The target was a carrier domain-containing protein from Verrucomicrobiales, possibly a single domain of it, with this sequence: MNVTQTVLEFFDSRGGLPGSTEQEKLACAYLDAKVIDSMGIIDMISHFEDTFGIRFEADDMQSEEFQTVGGLVQVIEKLRAAA

The starting binder was a nanobody (VHH) of 126 residues: EVQLQASGGGLVQAGGSLRLSCAASGRTSRVKIMAWFRQAPGKEREFVTAILWFIPGTSYTDSVKGRFTISRDNAKNTVYLEMNSLKPEDTAVYYCATTYRSPRRGYLIAEEYDYWGQGTQVTVSS

The predicted pose of the binder on its target:
């Protein structure tokens, strides 16, 4: 399963990401309220844990990587590899 | 497993304030969300408020917005509920709850939470 594509599709279903290229979308700091509301983040975490068979831990969620769409992809990739 | 201890309830006059605490112990590293629910006599348990544990995010039911404030102290593994401008309709047993699962049907649904405190009684007299 392509992690990048799946993550981008999730955000597309919720109003999309700013940017005209994939690289611009991956750089998005999606934790801003306009991209996803504060409690929508728990729905996001639930979705990706289920979809990829992973579990986000405290260190993952507090990491600098978790702050952008591209970094989120990297965290998911790391967690899948460790599973 | 995570264990929750709610405290801080009591009897207060309408317009008064209370502060509830929910202390978490045991395996807390996988807790993502902490919620308060309340149950009045003869009613179903209802969502009051929730806070995300490691990232910013809070939610409140409409009837408590502007009066209740949820906060957390991660160093103490504790969530607080500051209740101001209390009304007789706030009278209930207040429960804190959490889960290691992500709530598939949504965070407002009590059945999505696996771990519950014993509850603390809040009584608001008119």
């Amino acid at each position: 399963m392509n992690v990048t594509q799946t993550v981008l599709e999730f955000f597309d279903s919720r109003g999309g990401l700013p940017g005209s290229t994939e690289q611009e979308k991956l750089a998005c700091a999606y934790l801003d309220a306009k991209v996803i509301d504060s409690m929508g983040i728990i729905d996001m975490i639930s979705h990706f844990e289920d979809t990829f068979g992973i579990r986000f831990e405290a260190d993952d969620m507090q990491s600098e990587e978790f702050q952008t769409v591209g970094g989120l992809v990297q965290v998911i990739e790391k967690l899948r590899a460790a599973a | 497993e995570v264990q929750l201890q709610a405290s801080g309830g009591g009897l207060v006059q309408a317009g008064g304030s209370l502060r509830l605490s929910c202390a978490a112990s045991g395996r807390t590293s996988r807790v993502k969300i902490m919620a308060w629910f309340r149950q009045a006599p003869g009613k179903e348990r209802e969502f009051v408020t929730a806070i995300l544990w490691f990232i910013p995010g809070t939610s409140y039911t409409d009837s408590v917005k502007g009066r209740f404030t949820i906060s957390r102290d991660n160093a103490k593994n504790t969530v607080y509920l500051e209740m101001n401008s209390l009304k007789p309709e706030d009278t209930a047993v207040y429960y804190c709850a959490t889960t290691y699962r992500s709530p598939r049907r949504g965070y407002l649904i009590a059945e999505e939470y696996d771990y519950w405190g014993q509850g603390t009684q809040v009584t608001v007299s008119s």

The site was mostly helical. Target helices supplied the hydrophobic residues M39, I41, I42, I45, A58, M61 and F66, the polar S38, S46 and Q62, and the acidic E49 and D59. Target loops added L31, R55, F56 and E57. Residues were numbered sequentially along each chain, without an antibody numbering scheme.

All structures were computer predictions, and each outcome was calculated at the modelled interface rather than measured. Each mutant was built on the current lead, meaning the best design up to that point, and compared with it. The initial lead was the starting nanobody, which the model could not place on the target with confidence.

The swap R30G, in CDR1, made no appreciable difference to the calculation. The starting arginine had no reliable contacts for comparison, and the glycine only grazed target R55 and E57. Removing a long, positively charged side chain here brought no evident gain or cost.

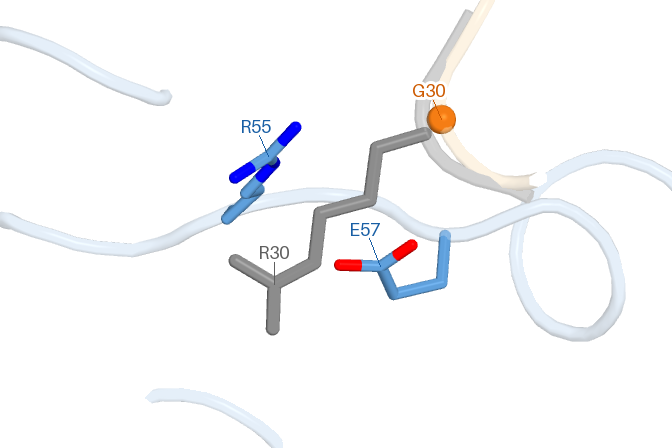
Binder swap R30G beside target R55 and E57, with the old side chain in gray, the new one in orange and target residues in blue. These views use one predicted model apiece and draw its polar contacts as dashes; the text goes by what most predictions agree on, which may be fewer bonds.

With R104K, in CDR3, the nanobody was about as likely to bind as before, by the model. The lysine kept the positive charge, lay against target D50 and formed a salt bridge with it. A plausible charge pair was thus not enough to displace the lead.

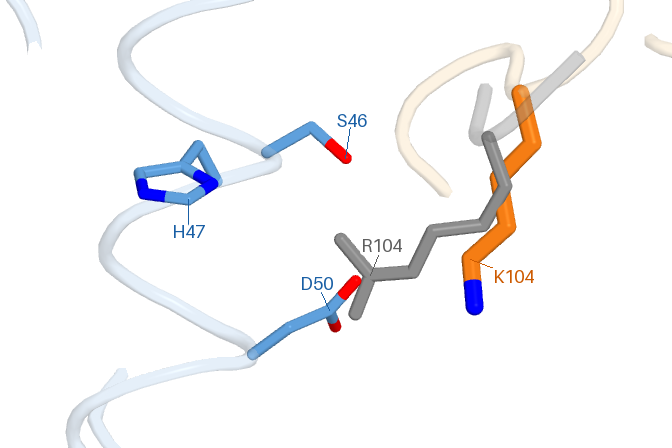
Binder swap R104K with target S46, H47 and D50.

The mutant R30N+I55D+T58Y was disfavored by the calculation. Its placement was as uncertain as that of the lead, so no contacts explained the result. Burying an aspartate in place of an isoleucine can be costly, but that CDR2 swap could not be separated from the other two.

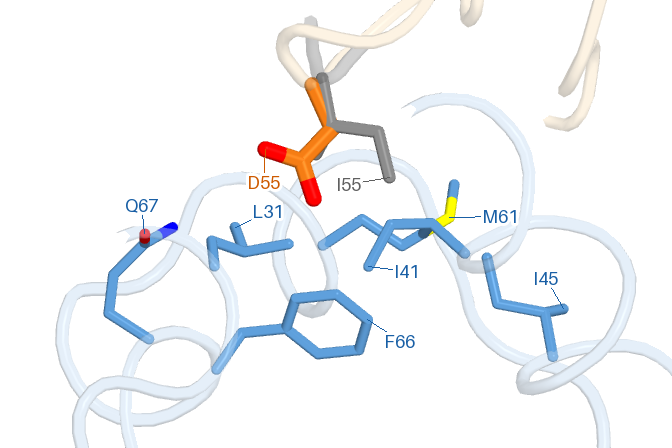
Binder swap I55D among target residues including I41, I45, M61 and F66.

R30K+P56M+S59W came out level with the current lead. It preserved the charge at CDR1 position 30 and added two large, mostly nonpolar side chains to CDR2. The model still found no dependable orientation, and the added hydrophobic bulk brought no visible benefit.

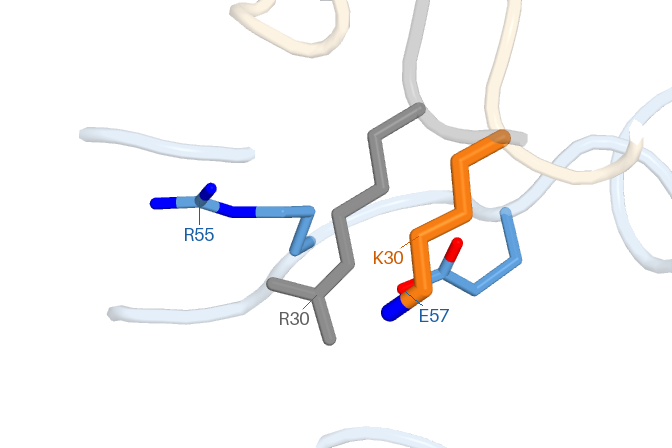
Binder swap R30K near target R55 and E57.

The CDR3 mutant P103G+Y107F was neither favored nor disfavored. Binder G103 made only marginal contact with target D43 and S46, while F107, lacking the tyrosine hydroxyl, rested on target M39. An aromatic ring is a reasonable partner for methionine, but the pair of swaps gave no net advantage.

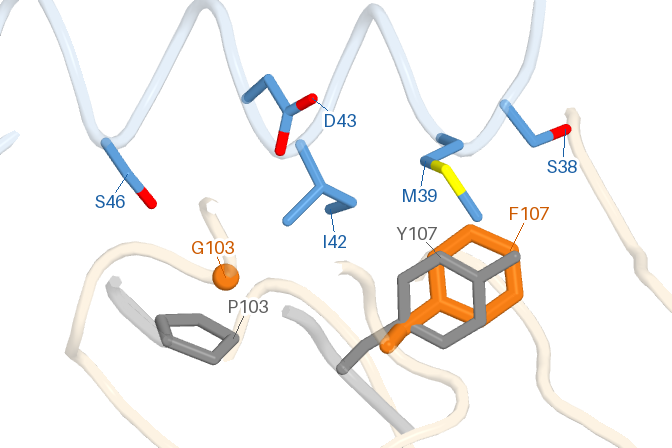
Binder swaps P103G and Y107F with target S38, M39, I42, D43 and S46.

R30K+S102Y left the predicted likelihood of binding essentially unchanged. Binder K30 had no consistent partner, whereas the new CDR3 tyrosine lay across target I42, I45 and M61. Reaching this hydrophobic surface from position 102 was not sufficient in this mutant.

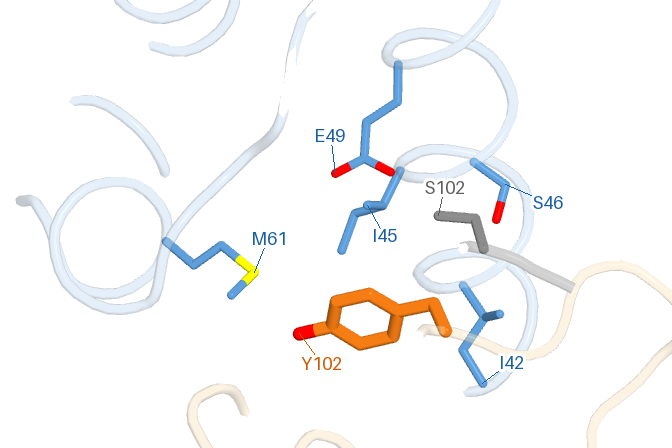
Binder swap S102Y with target I42, I45, S46, E49 and M61.

For R104L, the calculation again showed no preference. The leucine brushed target S46 and, being uncharged, could not form the salt bridge that lysine had made with target D50. Since keeping and removing the charge gave similar results, binder position 104 appeared to matter little in this background.

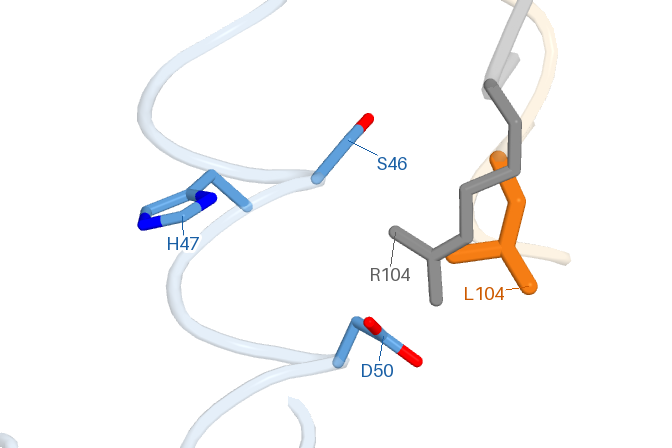
Binder swap R104L beside target S46, H47 and D50.

L52Y+P56N+Y100I was less likely to bind, by the model. It put a larger ring at CDR2 position 52, replaced a rigid proline with a polar asparagine, and removed an aromatic side chain from CDR3. Neither mutant nor lead had a trustworthy pose, so the cause remained unresolved.

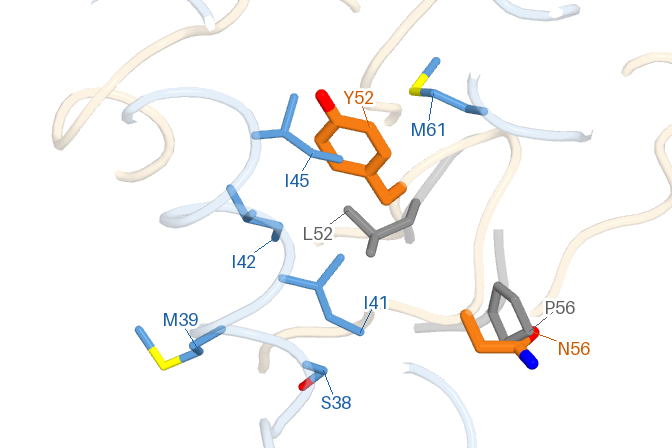
Binder swaps L52Y and P56N with target S38, M39, I41, I42, I45 and M61.

The calculation rated K32F+R101L+S102T about equal to the current lead. Binder F32 leaned on target M61, L101 lay against target E57, and T102 both touched and hydrogen-bonded to target E49. Every new side chain found a partner, yet the starting sequence remained the lead.

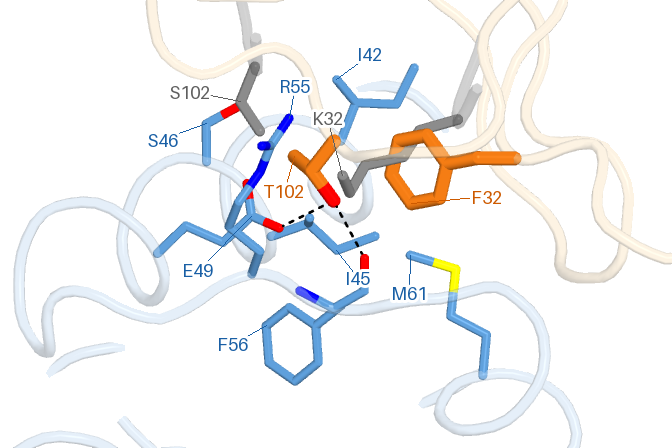
Binder swaps K32F and S102T among target residues including E49, R55, F56 and M61.

T28L+R101G was favored by the calculation and became the current lead. Neither L28 in CDR1 nor G101 in CDR3 held a persistent contact with the target, so direct interactions did not explain the gain. Glycine may have let CDR3 adopt a more suitable shape, but neither swap was tested alone. Both were carried forward.

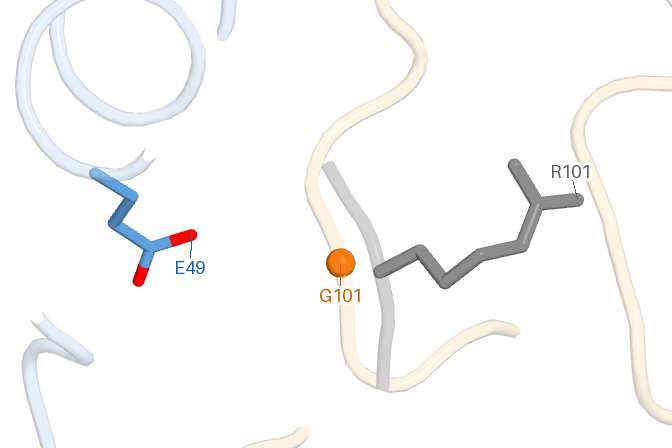
Binder swap R101G with target E49.

With I33Y+T58V+T99I, the modelled interface improved greatly, and all three swaps passed into the current lead. In CDR1, I33 had only skimmed target M39 and I42, whereas the larger Y33 packed against target I42. In CDR2, T58 had lightly touched target S38 and M39, whereas V58 sat against target S38 and formed a backbone-to-backbone hydrogen bond with it. That bond did not involve the valine side chain, so any help from valine in forming it was presumably indirect. Binder position 99 had no stable target contact before or after.

The pose also shifted. Binder L52 gained packing against target M61, and binder I55 against target I45 and F66. Meanwhile, binder S29 lost its hydrogen bonds to target E57 and the backbone of target A58, and binder R30 left target R55. Exchanging these largely polar CDR1 contacts for hydrophobic CDR2 packing plausibly accounted for the gain, although no single swap could be credited.

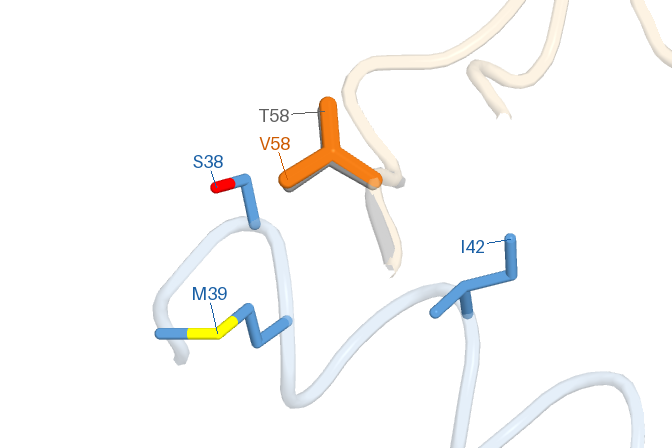
Binder swap T58V with target S38, M39 and I42, the old binder being superposed on the new pose.

The CDR2 mutant F54M+I55Y was strongly disfavored. Binder F54 had covered target A58 and Q62, and methionine retained only Q62. Binder I55 had nestled among target I41, I45, M61 and F66. Tyrosine kept three of these, lost I45, reached target L31 and hydrogen-bonded to target Y30. The neighboring binder P56 also came away from target I41. The larger ring may have disturbed the seating of the loop, or the loss of phenylalanine may have been costly. In either case, the new hydrogen bond did not compensate.

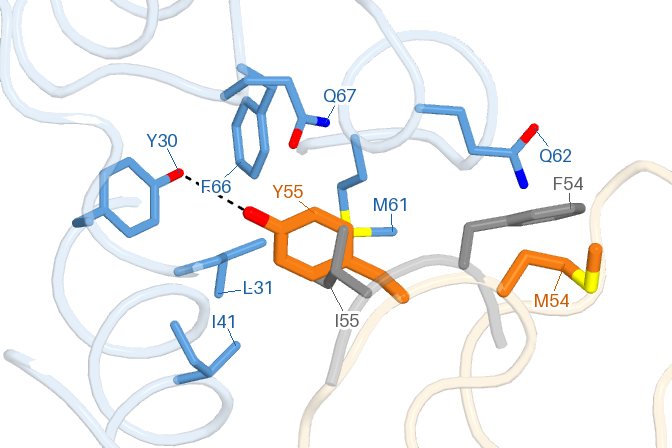
Binder swaps F54M and I55Y among target residues including Y30, L31, I41, M61, Q62 and F66.

G101Y+S102L made the nanobody less likely to bind, by the model. Binder G101 had just reached target E57 in the current lead, and tyrosine found no lasting partner. Binder S102 had rested on target R55 while hydrogen-bonding to target E57 and the backbone of target F56. Leucine lay against target R55 and E57 but made neither bond. A small hydroxyl side chain therefore seemed better suited to this target loop in this pose, though the loss of glycine could also have contributed.

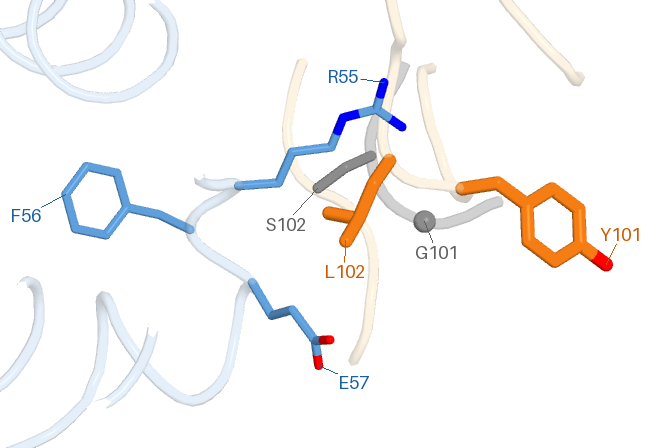
Binder swaps G101Y and S102L beside target R55, F56 and E57.

On introduction of L52F+I55E, the modelled interface deteriorated sharply. In the lead, binder L52 contacted target I42 and M61, and binder I55 lay on the adjoining hydrophobic surface. The mutant could no longer be positioned reliably. A carboxylate would be poorly accommodated among these nonpolar residues, and phenylalanine might have crowded the space that leucine filled, so either swap could have been responsible.

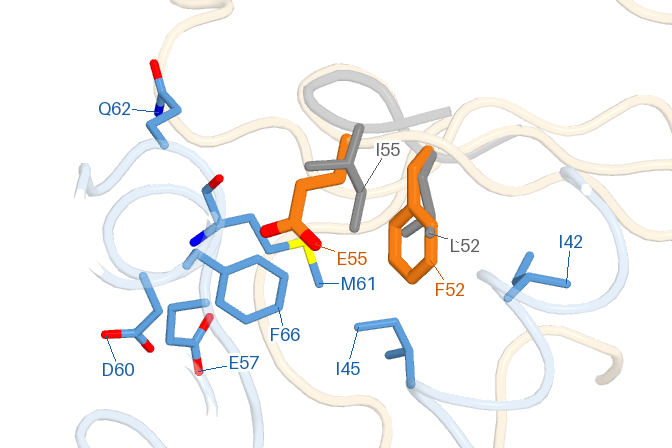
Binder swaps L52F and I55E, superposed on the earlier design's pose, with target residues including I42, I45, M61 and F66.

The single swap I55V was roughly neutral in the calculation, and the lead kept its isoleucine. Valine, shorter by one carbon, held on to target M61 and F66 but no longer packed against target I41 and I45. This suggested that a smaller branched, nonpolar side chain was adequate at binder position 55, and that not every isoleucine contact was essential.

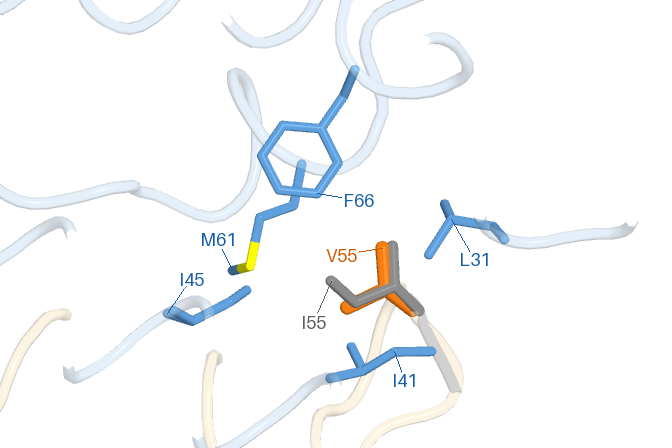
Binder swap I55V with target L31, I41, I45, M61 and F66.

L52F+I55T was far less likely to bind, according to the model. The defined packing of binder L52 and I55 around target M61 again gave way to an uncertain pose. Threonine is close in size to the tolerated valine, which pointed to its hydroxyl or to L52F rather than to lost volume at position 55. Both mutants containing L52F fared badly, but both also made position 55 polar, leaving the two explanations entangled.

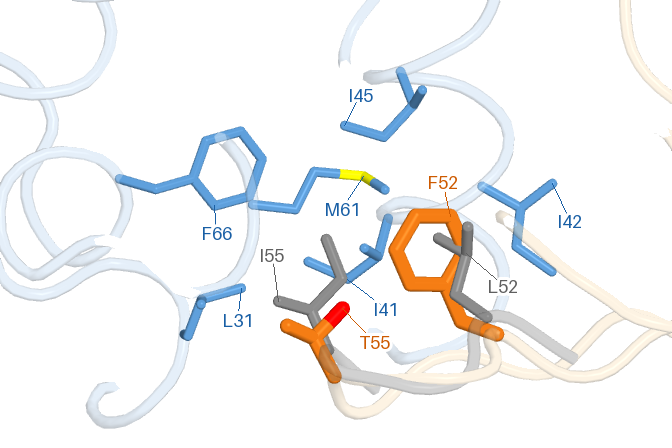
Binder swaps L52F and I55T with target L31, I41, I42, I45, M61 and F66.

Y100E, in CDR3, improved the modelled interface and was adopted into the current lead. Neither the tyrosine nor the glutamate engaged the target consistently. Elsewhere, binder framework residue Y60 gained packing against target M39, and the backbone of binder S102 gained a hydrogen bond to target E57. Because the swap was made alone, the gain could be assigned to it. Its action appeared indirect, perhaps through a change in CDR3 shape or in the charge balance of that arginine-rich loop.

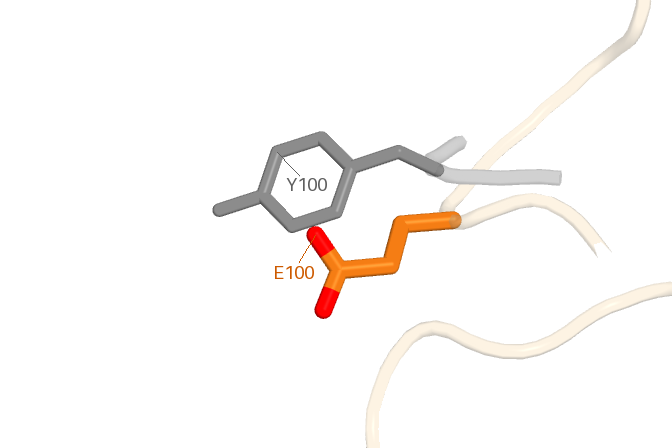
Binder swap Y100E, with no target residue near enough to be drawn.

The mutant F54Y+P56T+S59D was heavily disfavored by the calculation, although all three CDR2 positions kept their contacts. Binder Y54 retained target A58 and Q62 and added M61, T56 retained target I41 and added S38, and D59 lay on target I42 as serine had. New hydrogen bonds joined the backbones of binder V58 and target M39, and linked binder S102 to target E49.

However, binder L52 lost target M61, binder Y60 lost target M39, and the backbone bond from binder S102 to target E57 disappeared. These losses, the placement of a charge against target I42, or the removal of proline's restraint on the loop may have outweighed the additions. The separate effects of the swaps were not resolved.

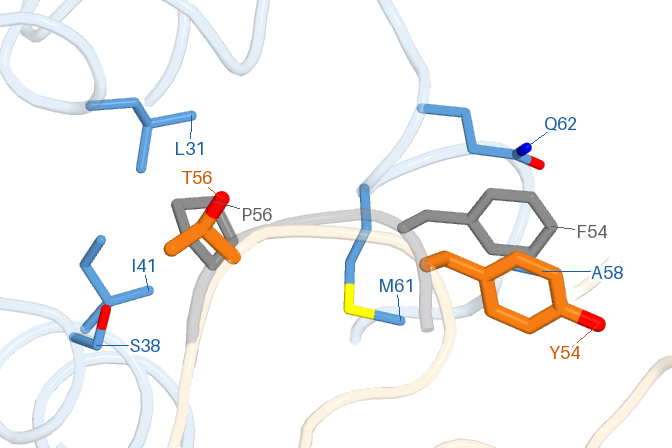
Binder swaps F54Y and P56T with target L31, S38, I41, A58, M61 and Q62.

S29V+V58G caused a large deterioration of the modelled interface. In the lead, binder S29 made only glancing contact with target A58, D59 and Q62, while binder V58 packed against target S38 and shared a backbone hydrogen bond with it. The mutant had no well-defined placement. Glycine can form the same bond, but it has no side chain to pack and may have loosened this part of CDR2. A contribution from S29V could not be excluded.

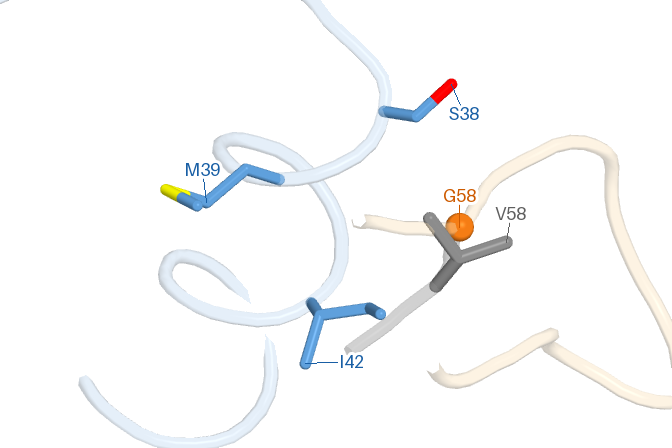
Binder swap V58G beside target S38, M39 and I42.

The best design overall carried T28L+I33Y+T58V+T99I+Y100E+R101G. By the model, it was far more likely to bind than the starting nanobody, and its interface was predicted with confidence.

Its sequence was: EVQLQASGGGLVQAGGSLRLSCAASGRLSRVKYMAWFRQAPGKEREFVTAILWFIPGVSYTDSVKGRFTISRDNAKNTVYLEMNSLKPEDTAVYYCATIEGSPRRGYLIAEEYDYWGQGTQVTVSS

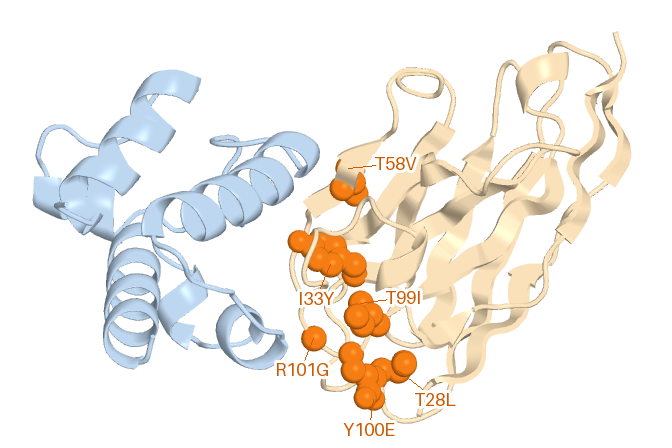
The whole final complex, with the target in pale blue, the binder in pale orange and the side chains that differ from the start as orange spheres.

Taken together, the predictions favored a binder that covered the target's hydrophobic helical surface with CDR2. At the center, binder L52 lay on target I42 and M61, and binder I55 on target L31, I41, I45, M61 and F66. Branched aliphatic side chains suited both positions, with valine an acceptable alternative at 55. Around them, the aromatic binder F54 covered target A58 and Q62, binder P56 met target I41, and binder V58 combined compact packing with a backbone hydrogen bond at target S38. Binder Y33, Y107 and the small, neutral S59 converged on target I42, and binder Y60 rested on target M39.

At the polar edge of the site, the favored design offered complementary charge and hydrogen bonding. Binder K32 formed a salt bridge with target E49, bonded to the backbone of target F56 and lay against target M61. The small binder S102 rested on target R55 and bonded to target E57 through both side chain and backbone. Away from direct contact, glutamate was preferred to tyrosine at binder position 100, while L28, I99 and G101 were supported only as members of favored combinations.

The calculation disfavored mutants with a charged, polar or bulky residue at binder position 55, an aromatic ring at 52, a replacement for P56 in the established pose, glycine at 58, aspartate at 59, or leucine at 102. Each came with other swaps, so these were grounds for caution rather than isolated effects. Overall, the predictions favored preserving the close nonpolar fit of CDR2 over gaining hydrogen bonds at its expense.